Engineer: The target is a bacterial metallopeptidase family protein, possibly just one domain of it: MAATDFDQLVKRALKRIPAEFREIMQRENIAVVVLDWPDPQLVEEVLGDKTDLLYGLFTGIPLPDRQTQDMELPNIIHLFRGPLEQDFPAPGELEREVAITLFHEIGHFMGMDEETLEKRGYG

The starting minibinder is: MKKLTLEEKLEFWKQYGKVIYELLKEMLEQGKSKEELVKAFIRDYGRGQKSFPYGKVEDLEETARKVADRVIEEANQ

Analyst: Every structure and outcome here is computed rather than measured, with binding judged from predicted interfaces.

Engineer: The first step is L4H, in the loop before the binder's first helix. What happens?

Analyst: L4H is predicted to destabilize the complex. Binder Leu4 rests against target Met110, a natural pairing of two nonpolar side chains. With histidine there, the binder cannot be placed reliably. A polar ring is probably a poorer partner for the methionine, and Leu4 stays.

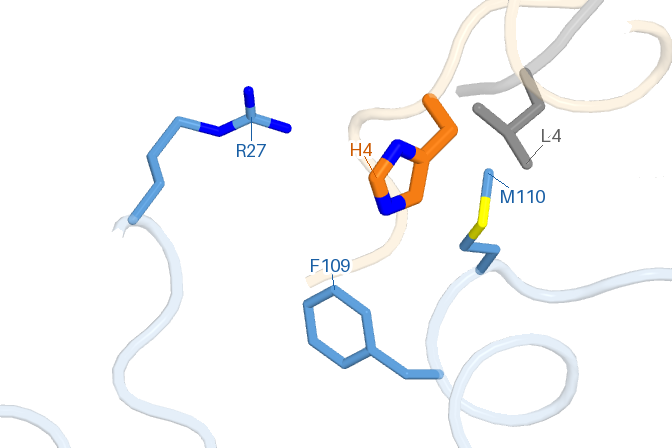
L4H is shown with target Arg27, Phe109 and Met110, with the old side chain gray, the new one orange and target residues blue. Here and below, any dashes link polar atoms that lie close in one sampled model; the text follows the consensus of the predictions, so the two can differ.

Engineer: What about K50Y, in the second helix?

Analyst: The prediction is that it destabilizes the complex, so the lysine is kept. Binder Lys50 has no consistent partner on the target, and the tyrosine variant has no dependable bound arrangement. The contacts don't explain this result.

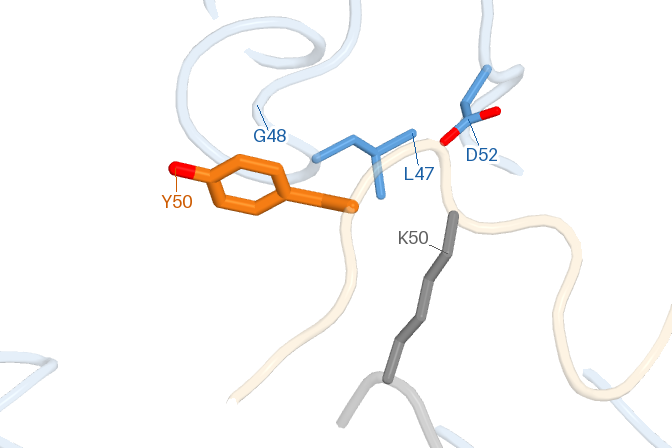
K50Y is laid onto the earlier design's pose, with target Leu47, Gly48 and Asp52.

Engineer: How does F52I fare, in the loop after that helix?

Analyst: It is predicted to destabilize the complex and is dropped. Binder Phe52 lies across target His104, Gly107, His108, Met112 and Asp113, whereas the variant's placement is uncertain. Glycine leaves room on a helix surface, and a flat ring may cover that space better than a shorter, branched side chain.

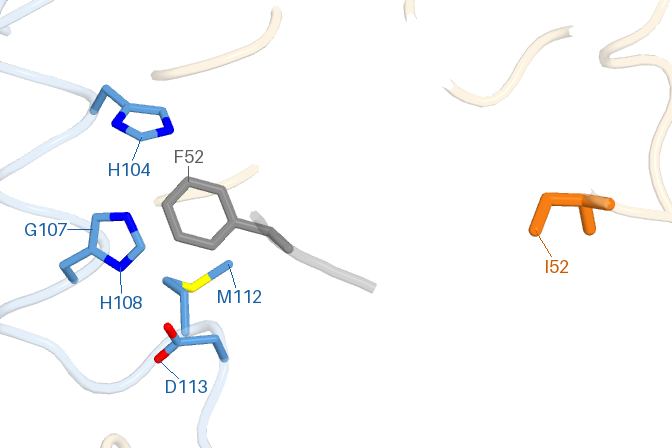
F52I is overlaid on the earlier pose, with target His104, Gly107, His108, Met112 and Asp113.

Engineer: And L23F, in the first helix?

Analyst: This edit is predicted to stabilize the complex greatly, and it gives the best design so far. Binder Leu23 touches target Arg16, Arg96 and Ile100. Phenylalanine keeps those neighbors and also reaches target Ala99. The larger ring likely fills this patch more completely. Although arginines have charged tips, their hydrocarbon stems can help wall in a nonpolar group.

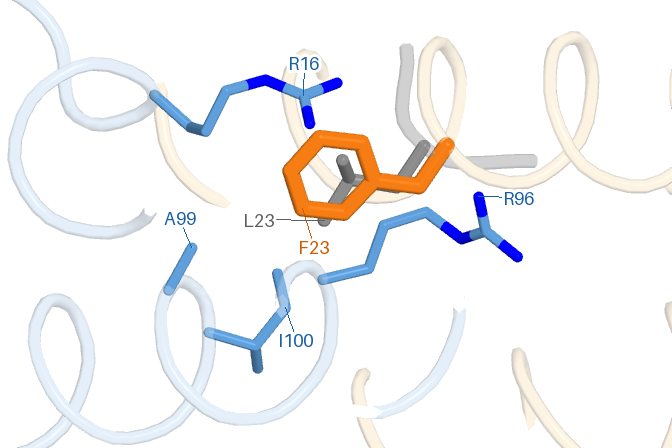
L23F is shown with target Arg16, Arg96, Ala99 and Ile100.

Engineer: With binder Phe23 carried forward, what does Y16W do, earlier in the same helix?

Analyst: Tryptophan is predicted to destabilize the complex, so binder Tyr16 remains. Both rings meet target Ile100, Phe103 and His104, and in the variant binder Gln15 even gains a contact with target Pro18. The bulkier ring may fit less comfortably, but the contacts alone give no clear reason.

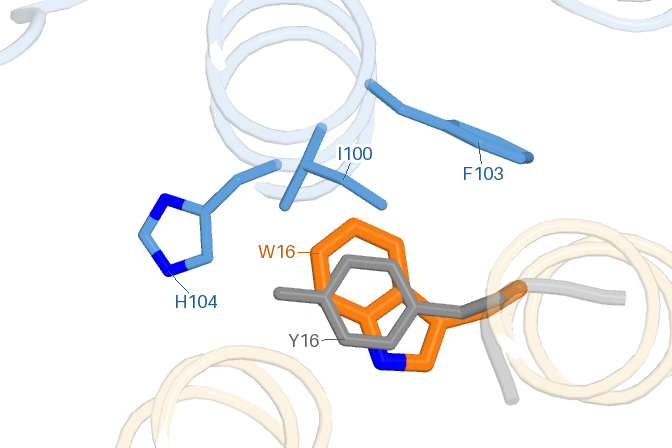
Y16W appears beside target Ile100, Phe103 and His104.

Engineer: What comes of S51L, at the end of the second helix?

Analyst: Destabilization is predicted, and the serine stays. Binder Ser51 sits against target His104 and hydrogen bonds to it. Leucine gives up that bond while touching target His104, Gly107, His108 and Met112. Meanwhile, binder Phe52 loses target His104 and Gly107, and binder Tyr16 loses target Ile100. Leucine seems to compete for a surface its neighbor already covers, so its extra contacts come at a price.

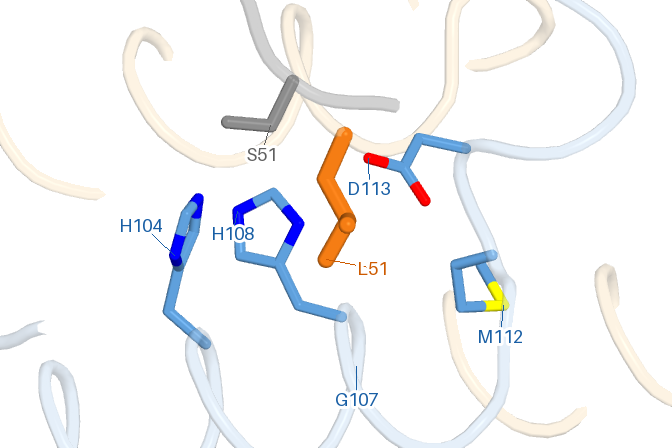
S51L is drawn with target His104, Gly107, His108, Met112 and Asp113.

Engineer: The next step is R47E, also in the second helix. How does it compare?

Analyst: It is predicted to destabilize the complex severely. Binder Arg47 forms a salt bridge with target Glu97, a hydrogen bond to target Thr101 and a backbone hydrogen bond with target His104, while leaning on that histidine and target Tyr55. Glutamate only grazes the histidine. The binder shifts, and its Phe52 loses target Asp113. The shorter side chain probably cannot span this polar network, and its charge may repel target Glu97. Arginine is retained.

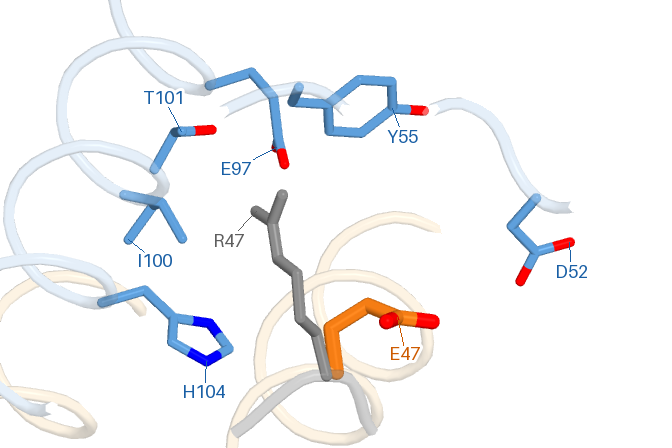
R47E is shown with target Asp52, Tyr55, Glu97, Ile100, Thr101 and His104.

Engineer: What about G48T, one position along?

Analyst: That is expected to destabilize the complex, so the glycine is kept. Either residue only brushes target His104. Binder Ile20 gains a contact with target Ile100, while binder Phe52 loses target Asp113. Threonine branches close to the backbone and might disturb the local fit, though the contacts don't settle the cause.

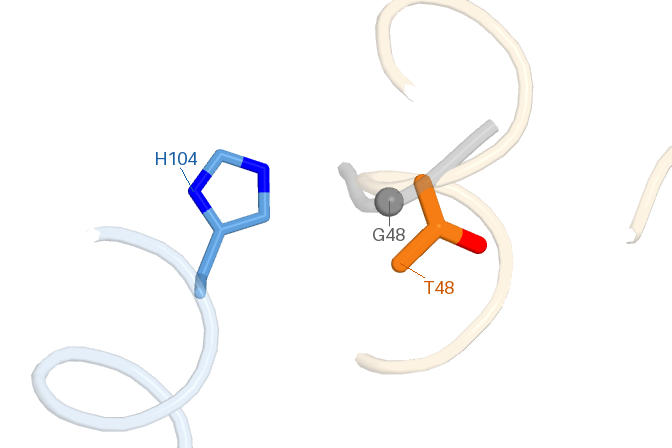
G48T appears with target His104.

Engineer: Back in the first helix, what does E26D do?

Analyst: A large destabilization is predicted. Binder Glu26 makes salt bridges with target Arg16 and Arg96, and with aspartate no trustworthy binding position emerges. The charge is the same, but the side chain is one carbon shorter, which suggests that reach matters here. Glutamate stays.

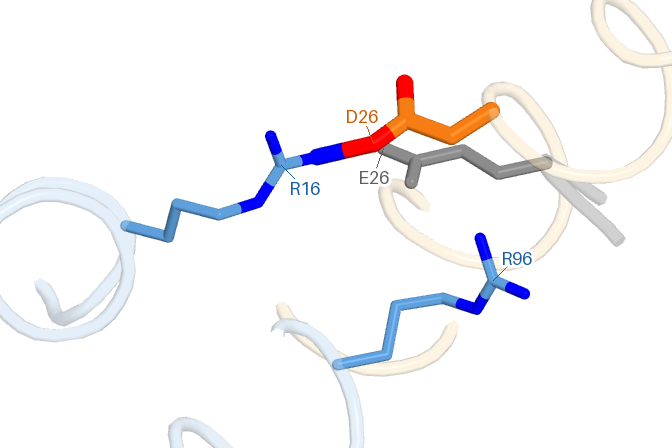
E26D is drawn with target Arg16 and Arg96.

Engineer: How does F23V turn out?

Analyst: Valine is predicted to destabilize the complex strongly and is not adopted. Binder Phe23 nestles among target Arg16, Arg96, Ala99 and Ile100, but where the valine variant sits is unclear. Valine is smaller even than the original leucine, so it probably leaves much of this patch unfilled.

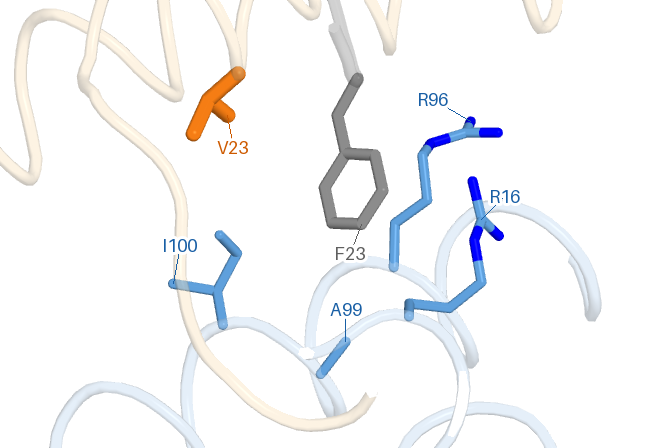
F23V is laid onto the earlier pose, with target Arg16, Arg96, Ala99 and Ile100.

Engineer: And F23Y, at the same position?

Analyst: It too is predicted to destabilize the complex by a wide margin. Tyrosine holds none of phenylalanine's contacts steadily, and the binder moves. Binder Glu26 and Gln30 lose their salt bridge and hydrogen bond to target Arg96, and binder Arg47 loses its hydrogen bond to target Thr101. The site may have neither room nor a partner for the added hydroxyl. Phenylalanine remains.

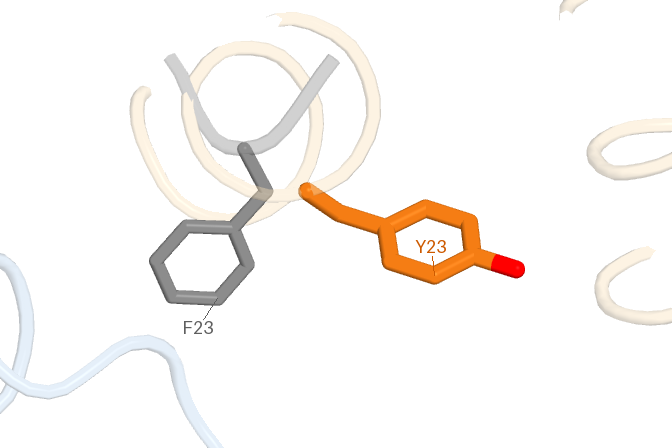
F23Y is shown with the old binder laid onto the new pose and no target residues drawn.

Engineer: What happens with S51F?

Analyst: The complex is predicted to be greatly destabilized, so the edit is set aside. The ring contacts target His104 and His108 but cannot make serine's hydrogen bond, and binder Arg47 loses its bond to target Thr101. Together with S51L, this suggests that the position suits a small polar residue better than a bulky nonpolar one.

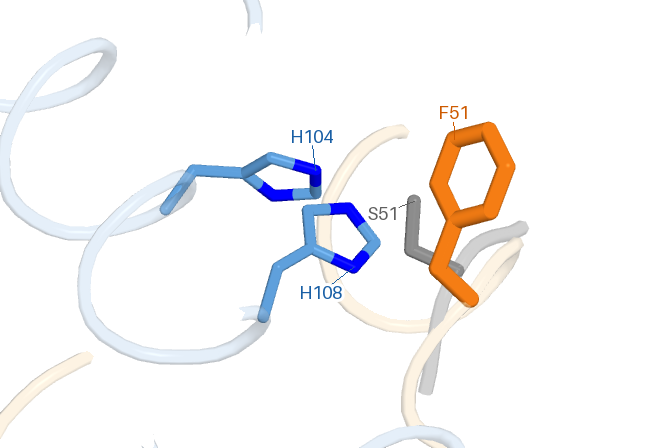
S51F appears beside target His104 and His108.

Engineer: In the adjoining loop, what is the outcome of F52V?

Analyst: It is predicted to destabilize the complex sharply. Binder Phe52 spans target His104, Gly107, His108, Met112 and Asp113, while valine leaves the binder's position unresolved. It likely offers too little surface for so broad a patch, and the ring is kept.

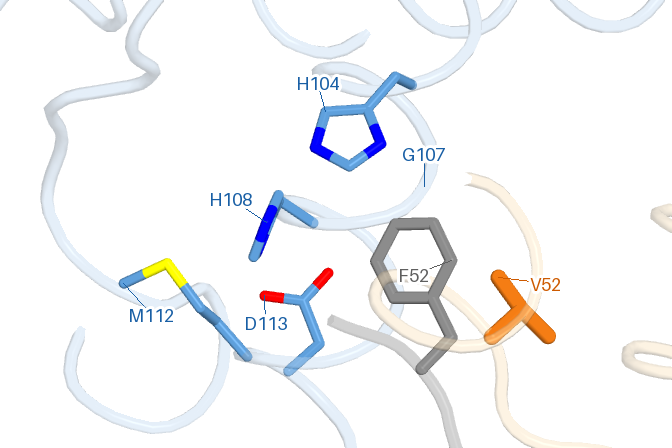
F52V is shown with target His104, Gly107, His108, Met112 and Asp113.

Engineer: What about F52L?

Analyst: Strong destabilization is predicted here as well, so the best design so far is unchanged. Leucine makes no lasting contact with the patch that phenylalanine covers, or with any other part of the target, and the binder settles differently. Being nonpolar and longer than valine is apparently not enough.

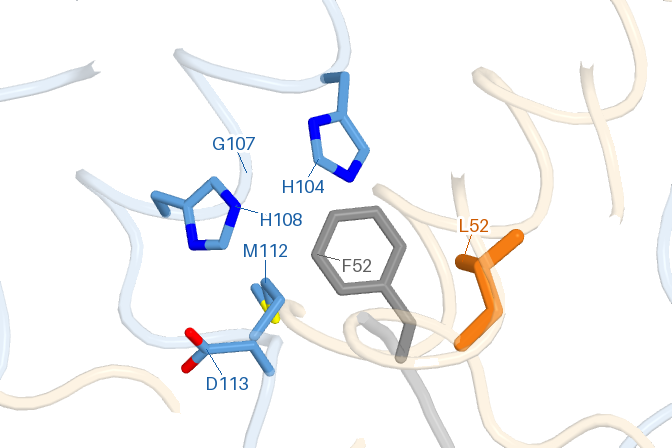
F52L is drawn with target His104, Gly107, His108, Met112 and Asp113.

Engineer: How does F52I fare now that the binder carries Phe23?

Analyst: Against the best design so far, it is predicted to destabilize the complex greatly, and it is dropped again. Isoleucine keeps no steady hold on the target, and binder Arg47 loses its hydrogen bond to target Thr101. Valine, leucine and isoleucine all fall short, which points to a need for a broad aromatic face beside the target's histidines.

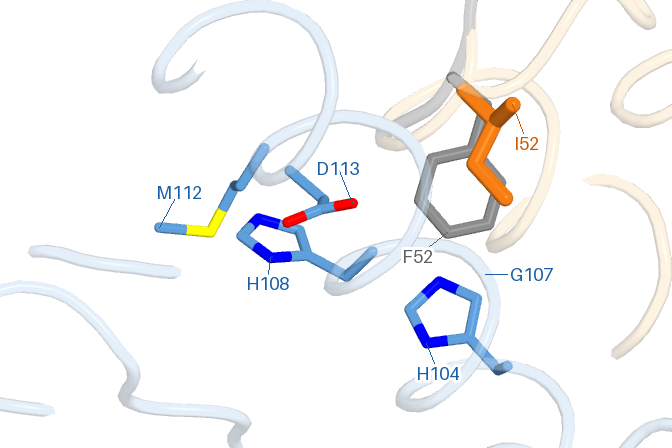
F52I appears with target His104, Gly107, His108, Met112 and Asp113.

Engineer: What does Q30E do, toward the end of the first helix?

Analyst: Q30E is predicted to stabilize the complex, and it joins L23F in the best design so far. The hydrogen bond from binder Gln30 to target Arg96 becomes a salt bridge. Glutamate has nearly the same size and shape as glutamine, so it plausibly adds charge attraction without sacrificing reach.

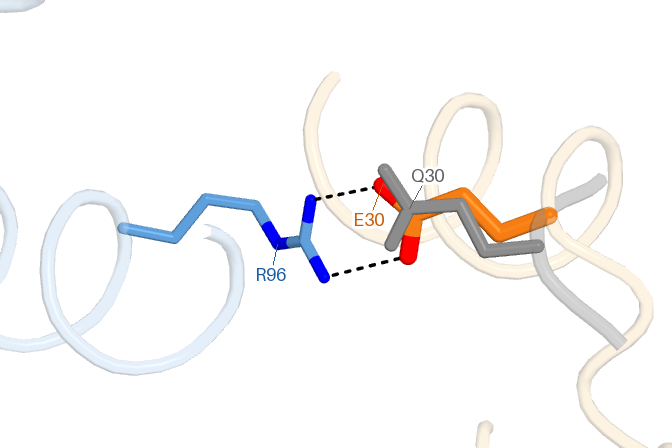
Q30E is shown with target Arg96.

Engineer: On that design, what is the effect of Y16A?

Analyst: Alanine is predicted to destabilize the complex severely, so the tyrosine stays. Binder Tyr16 contacts target Ile100, Phe103 and His104, and alanine retains only the phenylalanine. As the binder shifts, its Val19 loses target Phe103, its Arg43 no longer lies against target Glu97, and its Ser51 switches its hydrogen bond from target His104 to His108. With Y16W in mind, tyrosine seems the appropriate size to brace this part of the interface.

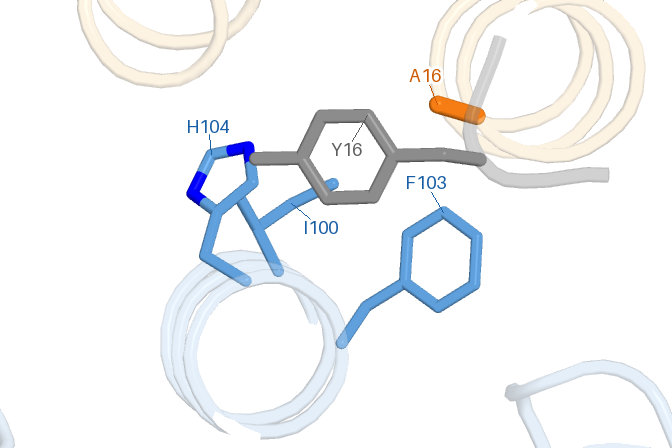
Y16A is drawn with target Ile100, Phe103 and His104.

Engineer: Which design is best overall?

Analyst: The L23F/Q30E variant, which is predicted to stabilize the complex greatly relative to the start and has a confidently modelled interface. Its sequence is: MKKLTLEEKLEFWKQYGKVIYEFLKEMLEEGKSKEELVKAFIRDYGRGQKSFPYGKVEDLEETARKVADRVIEEANQ

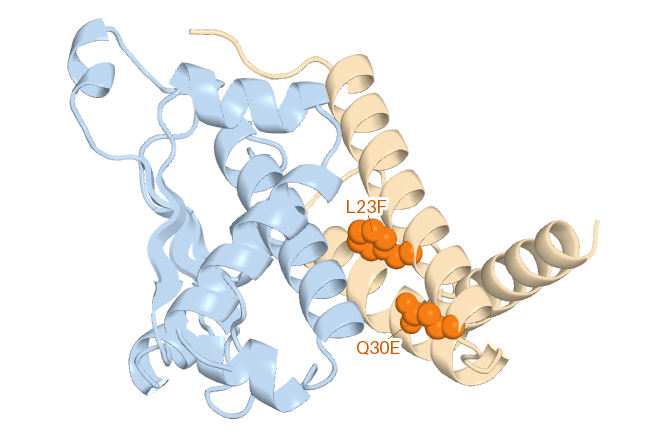
The whole final complex has the target in pale blue, the binder in pale orange and the L23F/Q30E side chains as orange spheres.

Engineer: What does this target want from a binder?

Analyst: The predictions favor three aromatic anchors of particular sizes. Binder Phe23 fills the patch formed by target Arg16, Arg96, Ala99 and Ile100. Binder Tyr16 covers target Ile100, Phe103 and His104, and binder Phe52 lies over target Gly107 and the nearby histidines. Binder Leu4 adds nonpolar contact with target Met110 and Met112. Binder Phe12 also makes broad contact around target Phe21 and Phe103, though no edit tests it.

Around these anchors, the predictions favor complementary charges with enough reach: glutamate at binder position 26 for target Arg16 and Arg96, glutamate at 30 for target Arg96, and arginine at 47 for target Glu97 and Thr101. Beside target His104, they prefer the small binder residues Gly48 and Ser51, the latter supplying a hydrogen bond.

They disfavor replacing the tested rings with aliphatic side chains, enlarging binder Tyr16 or adding a hydroxyl to binder Phe23. They also weigh against shortening binder Glu26, reversing the charge of binder Arg47 and putting bulk at binder position 51, even when that bulk touches more of the target.